# Designing a nanobody against a GNAT family acetyltransferase

The target, a GNAT family acetyltransferase protein from Bacteroidota: MTIREALPNDFIELHAIRVAVKENILPDPGMITAADYELYMTQKGKGWVYETEEGILGFSIVDLEDKSVWALFVKPGHEGKSIGKTLHKVMLAWYFDQTKDTIWLSTAPKSRAEQFYRMQGWKEVGVERNGDLKFELSEEDWKK

The starting nanobody, numbered sequentially along the chain: EVQLVESGGGLVQAGGSLRLSCVASGITSLSDFMAWYRQPPGNERDWVATITRRSTFYADSVKGRFTVSRDNAKNTLYLQMNSLEPEDTATYYCWDFYKNIWGQGTLVTVSS

Backbone model:
Amino acid sequence: MTIREALPNDFIELHAIRVAVKENILPDPGMITAADYELYMTQKGKGWVYETEEGILGFSIVDLEDKSVWALFVKPGHEGKSIGKTLHKVMLAWYFDQTKDTIWLSTAPKSRAEQFYRMQGWKEVGVERNGDLKFELSEEDWKK
Amino acid sequence: EVQLVESGGGLVQAGGSLRLSCVASGITSLSDFMAWYRQPPGNERDWVATITRRSTFYADSVKGRFTVSRDNAKNTLYLQMNSLEPEDTATYYCWDFYKNIWGQGTLVTVSS
């Protein structure tokens, strides 16, 4: 297996994973375009892929301008193999090397993602209008 | 002008099979990322299956019963639906990621 930087040409495989997940489902799969993947991976932030001989099994993308996790998804059927934890660690190491600003995200309540973020030390700070939970993580808390 | 046109829907008994087709009209081809969705009566549109250049993906509810495939020479996307159940009743749509376009839909009705 290899963790590597996500490249714009990966977007097909990334979006295939994004559409296939069973939680945090996109209401309209066309909401996110090829140009969005390129923008977030090259201009607003950076992305990573967990790659094996089977192909890409997960990815993460952080938005340095908005100070948020834009995406962290694991291919269905490959959950529980520390893929998400590995991608999270690499992503946050890069983010906090760039800035000391607190990072945020939102995710569906009562989901695998909620449990994951609480276990990684993220703190719930609110609820979005759509019912999603909002979490934040400071550099101090991440480095503990 | 590019349109996606689904066909192959109809009325079928539970346990039966249907093959849906999705053909791109015009001078362009289907994208490397195509998907099938379905909208059951009175419900929201649900993802069914995705085919990319290298992979296929299926919703749990159809895995093992449905197969997505493509024939690039015919510019056609297929959905082979086996062991159909009344819960599979829906309008089925194909979707092209790159162009972000949907077909008109084809109705599948599965009677008990």

Every structure and outcome here is computed rather than measured.

## Round 1

Does D32Y+F97A+N100H reduce binding to the target? Yes, it is predicted to. The replacements add an aromatic ring to the binder's CDR1, strip one from CDR3 and put histidine nearby. Neither this variant nor the start docks convincingly, so contacts cannot explain the drop.

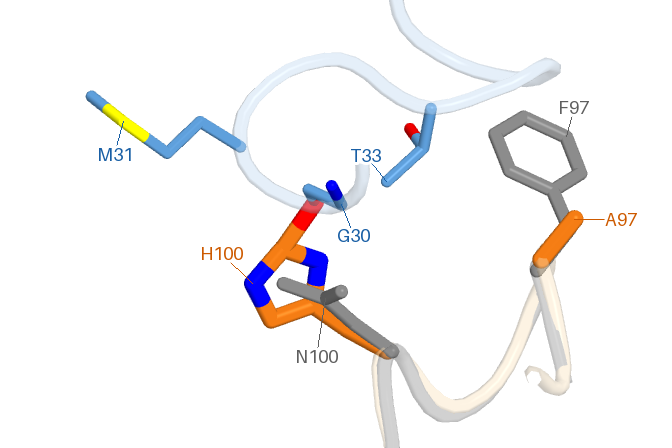
F97A+N100H with target Gly30, Met31 and Thr33, the old binder laid onto the new pose; old side chains are gray, new ones orange and target residues blue. The close-ups each come from a single predicted structure, whose polar contacts are dashed; the text counts only contacts that most of the models share.

## Round 2

If D32E+T52G+F57Y were made, would it lose grip on the target? Yes, its modelled grip is looser than the start's. The CDR1 acid lengthens, while CDR2 loses one side chain and gains a hydroxyl on another. No dependable pose shows which matters.

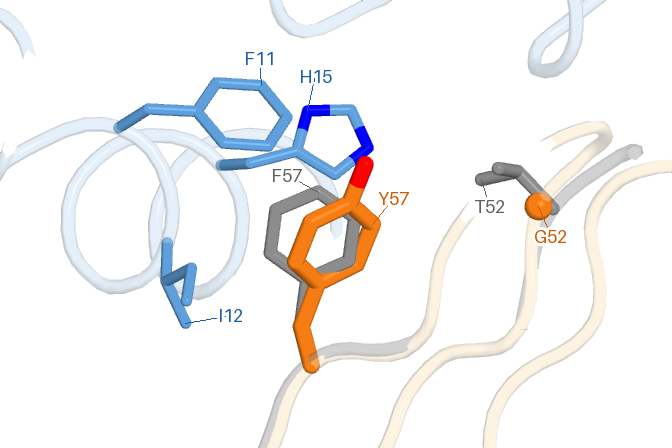
F57Y+T52G with target Phe11, Ile12 and His15, the old binder laid onto the new pose.

## Round 3

Which direction does affinity move with F33Y+F57L+Y98F? Downward, by prediction. The binder gains a hydroxyl in CDR1, loses one in CDR3 and gives up a ring in CDR2, but its placement stays uncertain.

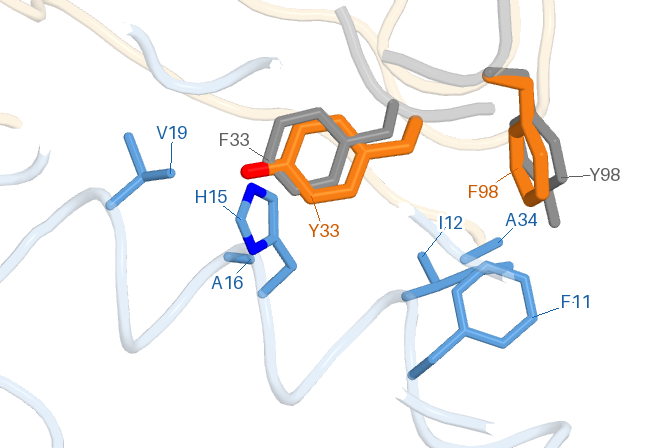
F33Y+Y98F with target Phe11, Ile12, His15, Ala16, Val19 and Ala34.

## Round 4

Can we order R54K+F57L+N100R without worrying about losing binding? No, binding is expected to drop. CDR2 keeps its positive charge and CDR3 gains one, again without a reliable interface to interpret.

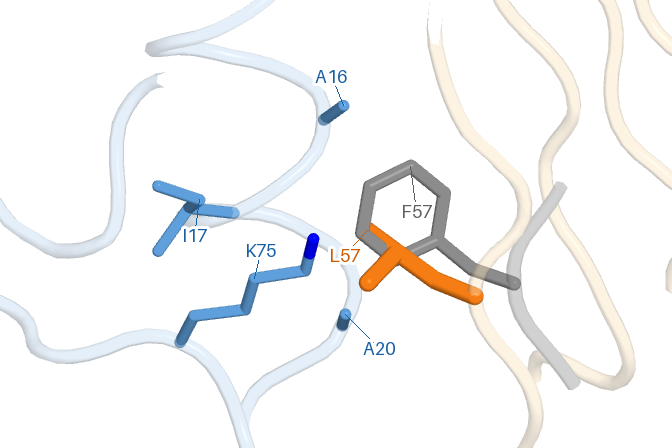
F57L with target Ala16, Ile17, Ala20 and Lys75.

## Round 5

Would the binder bind better or worse after F57E+F97Y? Worse, as modelled. An acid replaces a hydrophobic ring in CDR2 and a CDR3 ring gains a hydroxyl; the pose remains unresolved.

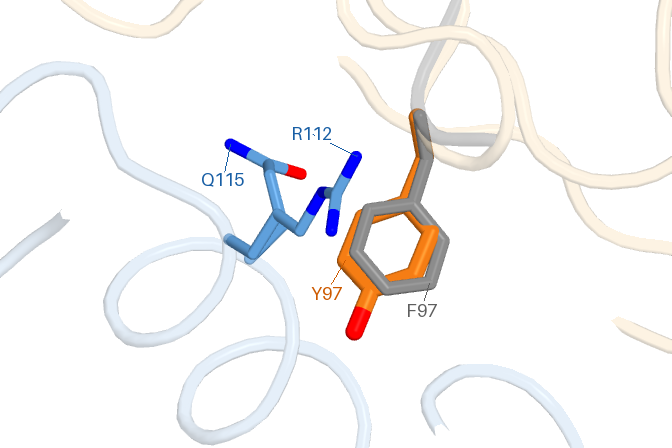
F97Y with target Arg112 and Gln115, the old binder laid onto the new pose.

## Round 6

Does F33Y+W95R reduce binding? The prediction says yes. Both replacements make aromatic positions more polar, with a charge entering CDR3, but there are no trustworthy contacts to supply a cause.

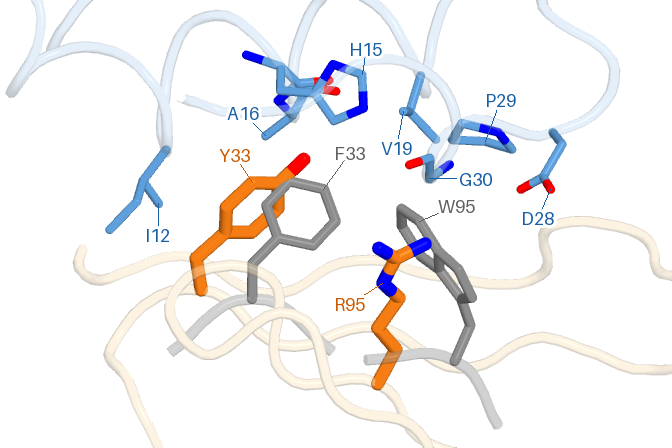
F33Y+W95R with target Ile12, His15, Ala16, Val19, Asp28, Pro29 and Gly30.

## Round 7

Would D32F+N100S loosen the binder's grip? Yes, the computed grip weakens. A ring replaces the CDR1 acid and a polar CDR3 side chain shrinks, with no clear docking to explain the loss. The start remains the running best.

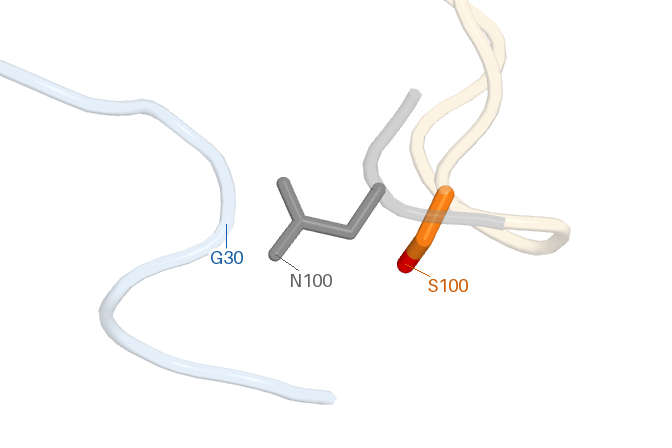
N100S with target Gly30.

## Round 8

Which way does affinity move with R54S+F57Y? Upward, in the prediction, and a credible pose appears. In CDR2, the binder's Tyr57 hydrogen-bonds to target Glu13 and rests against Ala16 and Lys75, while the binder's Ser54 only grazes Glu13.

Tyrosine plausibly suits this site by offering a ring to the helix surface and a hydroxyl to the acid. Yet F57Y also appeared in round 2, which lost, so it cannot claim the gain alone. Both replacements enter the running best.

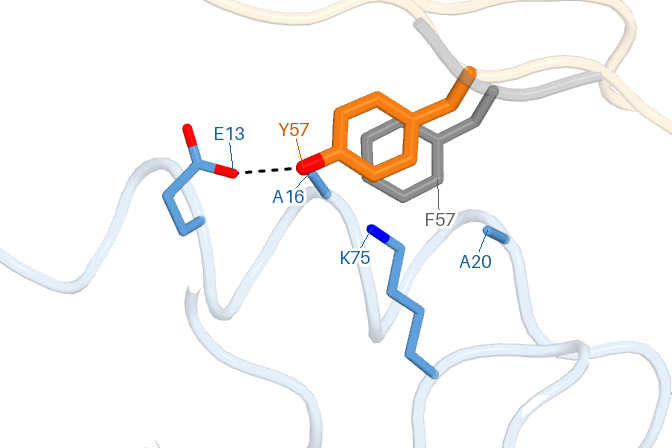
F57Y with target Glu13, Ala16, Ala20 and Lys75.

## Round 9

Is F33V+W95Y safe to order? No, predicted binding falls steeply, and the pose becomes unreliable. In the running best, the binder's Phe33 lies against target His15 and Ala16, and its Trp95 against Pro29. Both replacements are smaller and may leave these helix and loop surfaces poorly covered, although their effects cannot be separated.

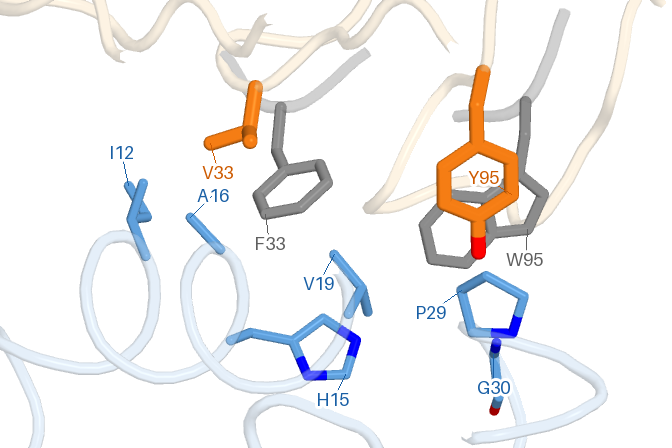
F33V+W95Y with target Ile12, His15, Ala16, Val19, Pro29 and Gly30.

## Round 10

Would the binder bind better or worse after T56I+F97W+Y98L? Much better, as computed. In CDR3, Phe97 touched target Phe11, His15 and Thr33. Trp97 keeps those, reaches target Ile12, Ala34 and Tyr37, and hydrogen-bonds to the backbone of Ile32. Its larger ring system and NH donor seem well matched to this largely nonpolar site.

The binder's Leu98 retains Tyr98's contact with target Phe11 and adds Ile12. Binder position 56 makes no consistent contact before or after.

The pose also shifts. The binder's own Tyr37 leaves target Pro29 to hydrogen-bond with and lie against Asp28. Its Trp47 moves from Val19 to Asp28, and its Phe33 loses Ala16. No single replacement can be credited, and all three carry forward.

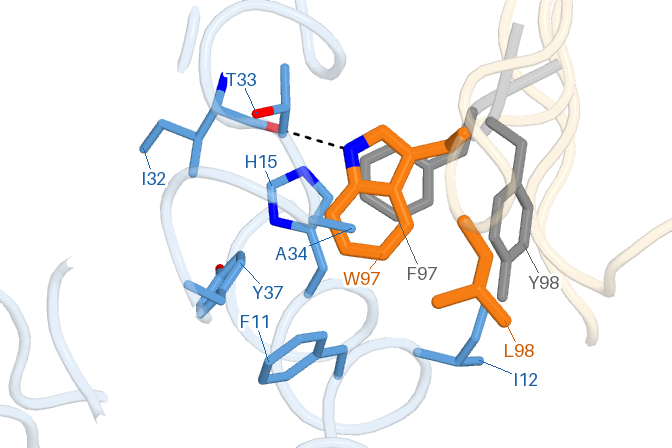
F97W+Y98L with target Phe11, Ile12, His15, Ile32, Thr33, Ala34 and Tyr37.

## Round 11

Does D32S+F33E reduce binding? Yes, sharply in the prediction, and no dependable pose survives. The binder's Asp32 only brushed target Ile12, whereas its Phe33 sat against His15, Val19 and Pro29. Putting a charge on that mostly nonpolar patch is the likelier problem, though neither replacement is tested alone.

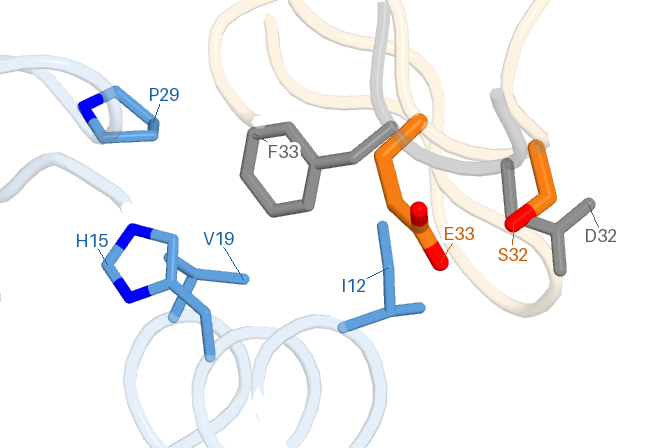
F33E+D32S with target Ile12, His15, Val19 and Pro29, the variant laid onto the earlier design's pose.

## Round 12

If D32Y+L98I were made, would it lose grip? Yes, its modelled grip loosens greatly. The binder's Tyr32 merely skims target Ile12, as Asp32 did. Its Ile98 gives up Leu98's packing with Phe11 and Ile12 and scarcely reaches Ala34. Elsewhere, binder Phe33, Thr50 and Trp95 lose target Val19, Pro29 and Thr33, respectively.

Isoleucine branches closer to the backbone than leucine or tyrosine, which may spoil the fit, but the accompanying replacement could also contribute.

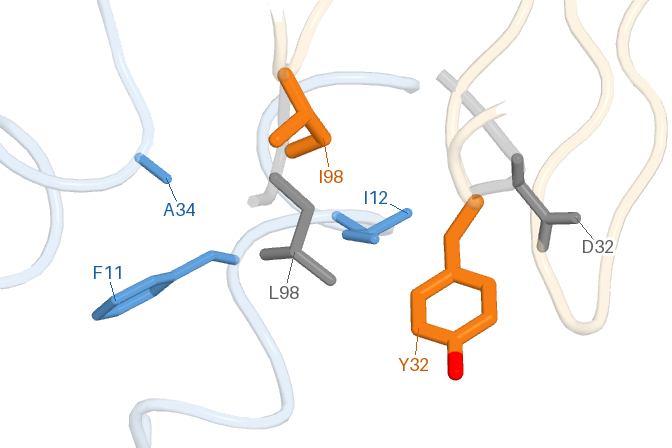
L98I+D32Y with target Phe11, Ile12 and Ala34.

## Round 13

Which direction does affinity move with W97L+L98Y? Far downward, by prediction, and the docking turns uncertain. Leucine at binder position 97 offers neither Trp97's broad face nor its donor for the target's Ile32 backbone. Tyr98 was compatible with a pose in round 8, so losing tryptophan is the stronger suspect, although Leu98's contacts with target Phe11 and Ile12 may matter too.

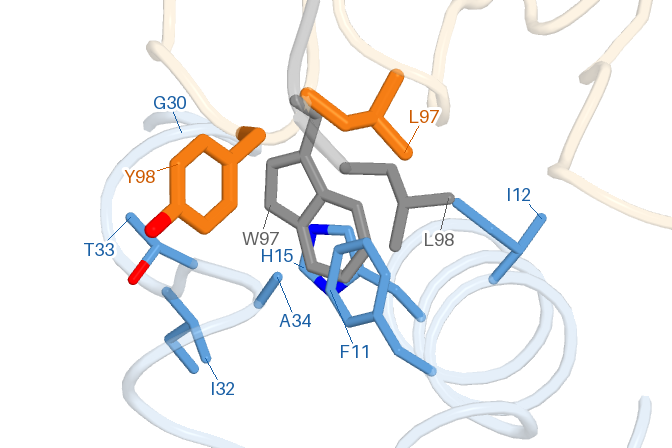
W97L+L98Y with target Phe11, Ile12, His15, Gly30, Ile32, Thr33 and Ala34.

## Round 14

Can we order Y57F+W95S without fear of losing binding? No, a large drop is expected. The binder's Phe57 keeps Tyr57's contact with target Val19 and adds Ala20. However, Trp95 covered target Gly30 and Thr33, and Ser95 has no lasting contact at all. Uncovering this loop probably accounts for the loss, in keeping with the other variants that gave up Trp95.

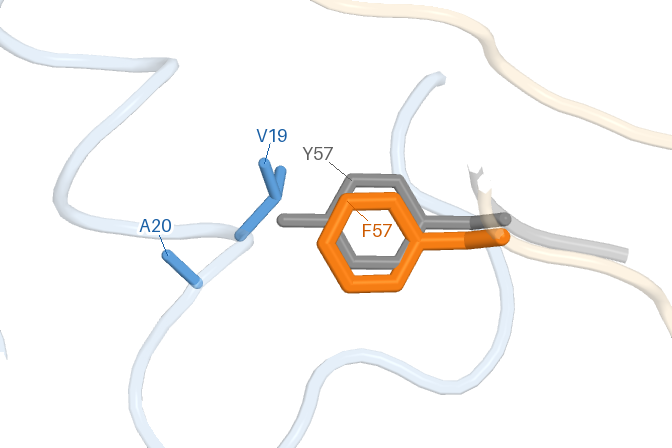
Y57F with target Val19 and Ala20.

## Round 15

Would the binder bind better or worse after S54K+Y57F? Better, as predicted. The binder's Ser54 had no stable contact, whereas Lys54 lies against target Glu13. Their opposite charges may help, but no salt bridge is modelled, and lysine here also featured in round 4's loss.

The binder's Phe57 settles against target Ala16, Ile17 and Lys75, whereas Tyr57 touched Val19. As the pose shifts, binder Phe33 gains Ile12 and Ala16, binder Tyr37 returns to Pro29, and binder Tyr37 and Trp47 both release Asp28.

Seeing Y57F in a winner strengthens the case against W95S in round 14. Both replacements are kept, with the credit undivided.

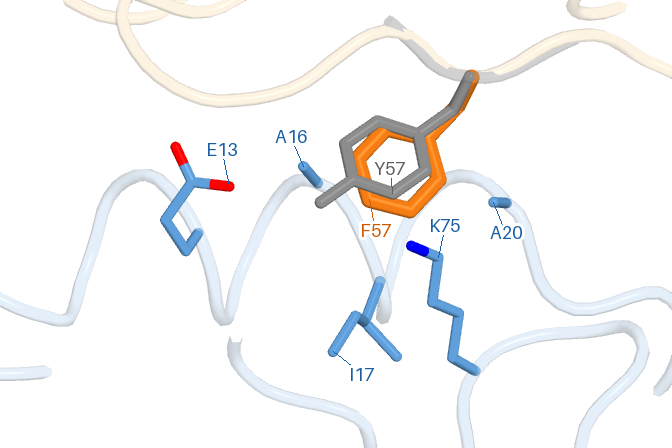
Y57F with target Glu13, Ala16, Ile17, Ala20 and Lys75, the old binder laid onto the new pose.

## What the predictions favor

The best design overall carries R54K+T56I+F97W+Y98L relative to the start, with a confidently modelled interface and far better predicted binding.

Its sequence: EVQLVESGGGLVQAGGSLRLSCVASGITSLSDFMAWYRQPPGNERDWVATITRKSIFYADSVKGRFTVSRDNAKNTLYLQMNSLEPEDTATYYCWDWLKNIWGQGTLVTVSS

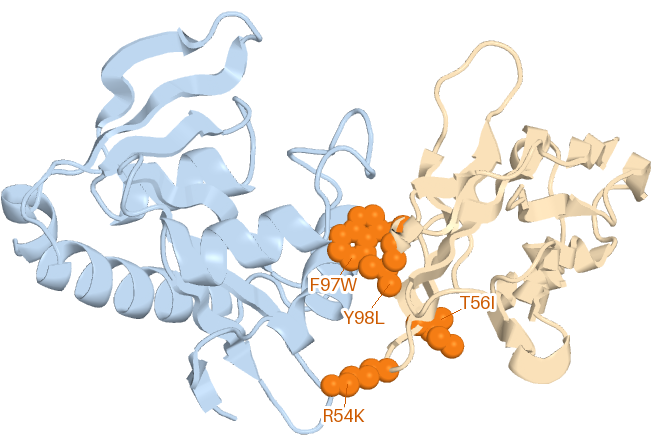
The final complex, with the target pale blue, the binder pale orange and side chains that differ from the start as orange spheres.

The predictions favor broad aromatic coverage of the target's helices and adjoining loop. At binder position 97, that means tryptophan, spanning target Phe11, Ile12, His15, Thr33, Ala34 and Tyr37 and hydrogen-bonding to His15 and the Ile32 backbone. Binder Phe33 covers Ile12, His15 and Ala16, Trp95 covers Pro29 and Gly30, and Phe57 meets Ala16, Ile17 and Lys75. Leucine is favored at binder position 98, though it is absent from the final pose's main contacts.

The binder's framework extends this surface, with Trp47 on target Val19 and Ala20, and Tyr37 and Trp102 on Pro29. Polar partners suit the target's charges: binder Thr52 and Ser55 hydrogen-bond to Glu13, with Lys54 alongside, and binder Asp60 forms a salt bridge with Lys22.

The predictions disfavor smaller or charged side chains at binder positions 33 and 95, small or aliphatic ones at 97, and isoleucine at 98, with the caution that each was tried only alongside other replacements.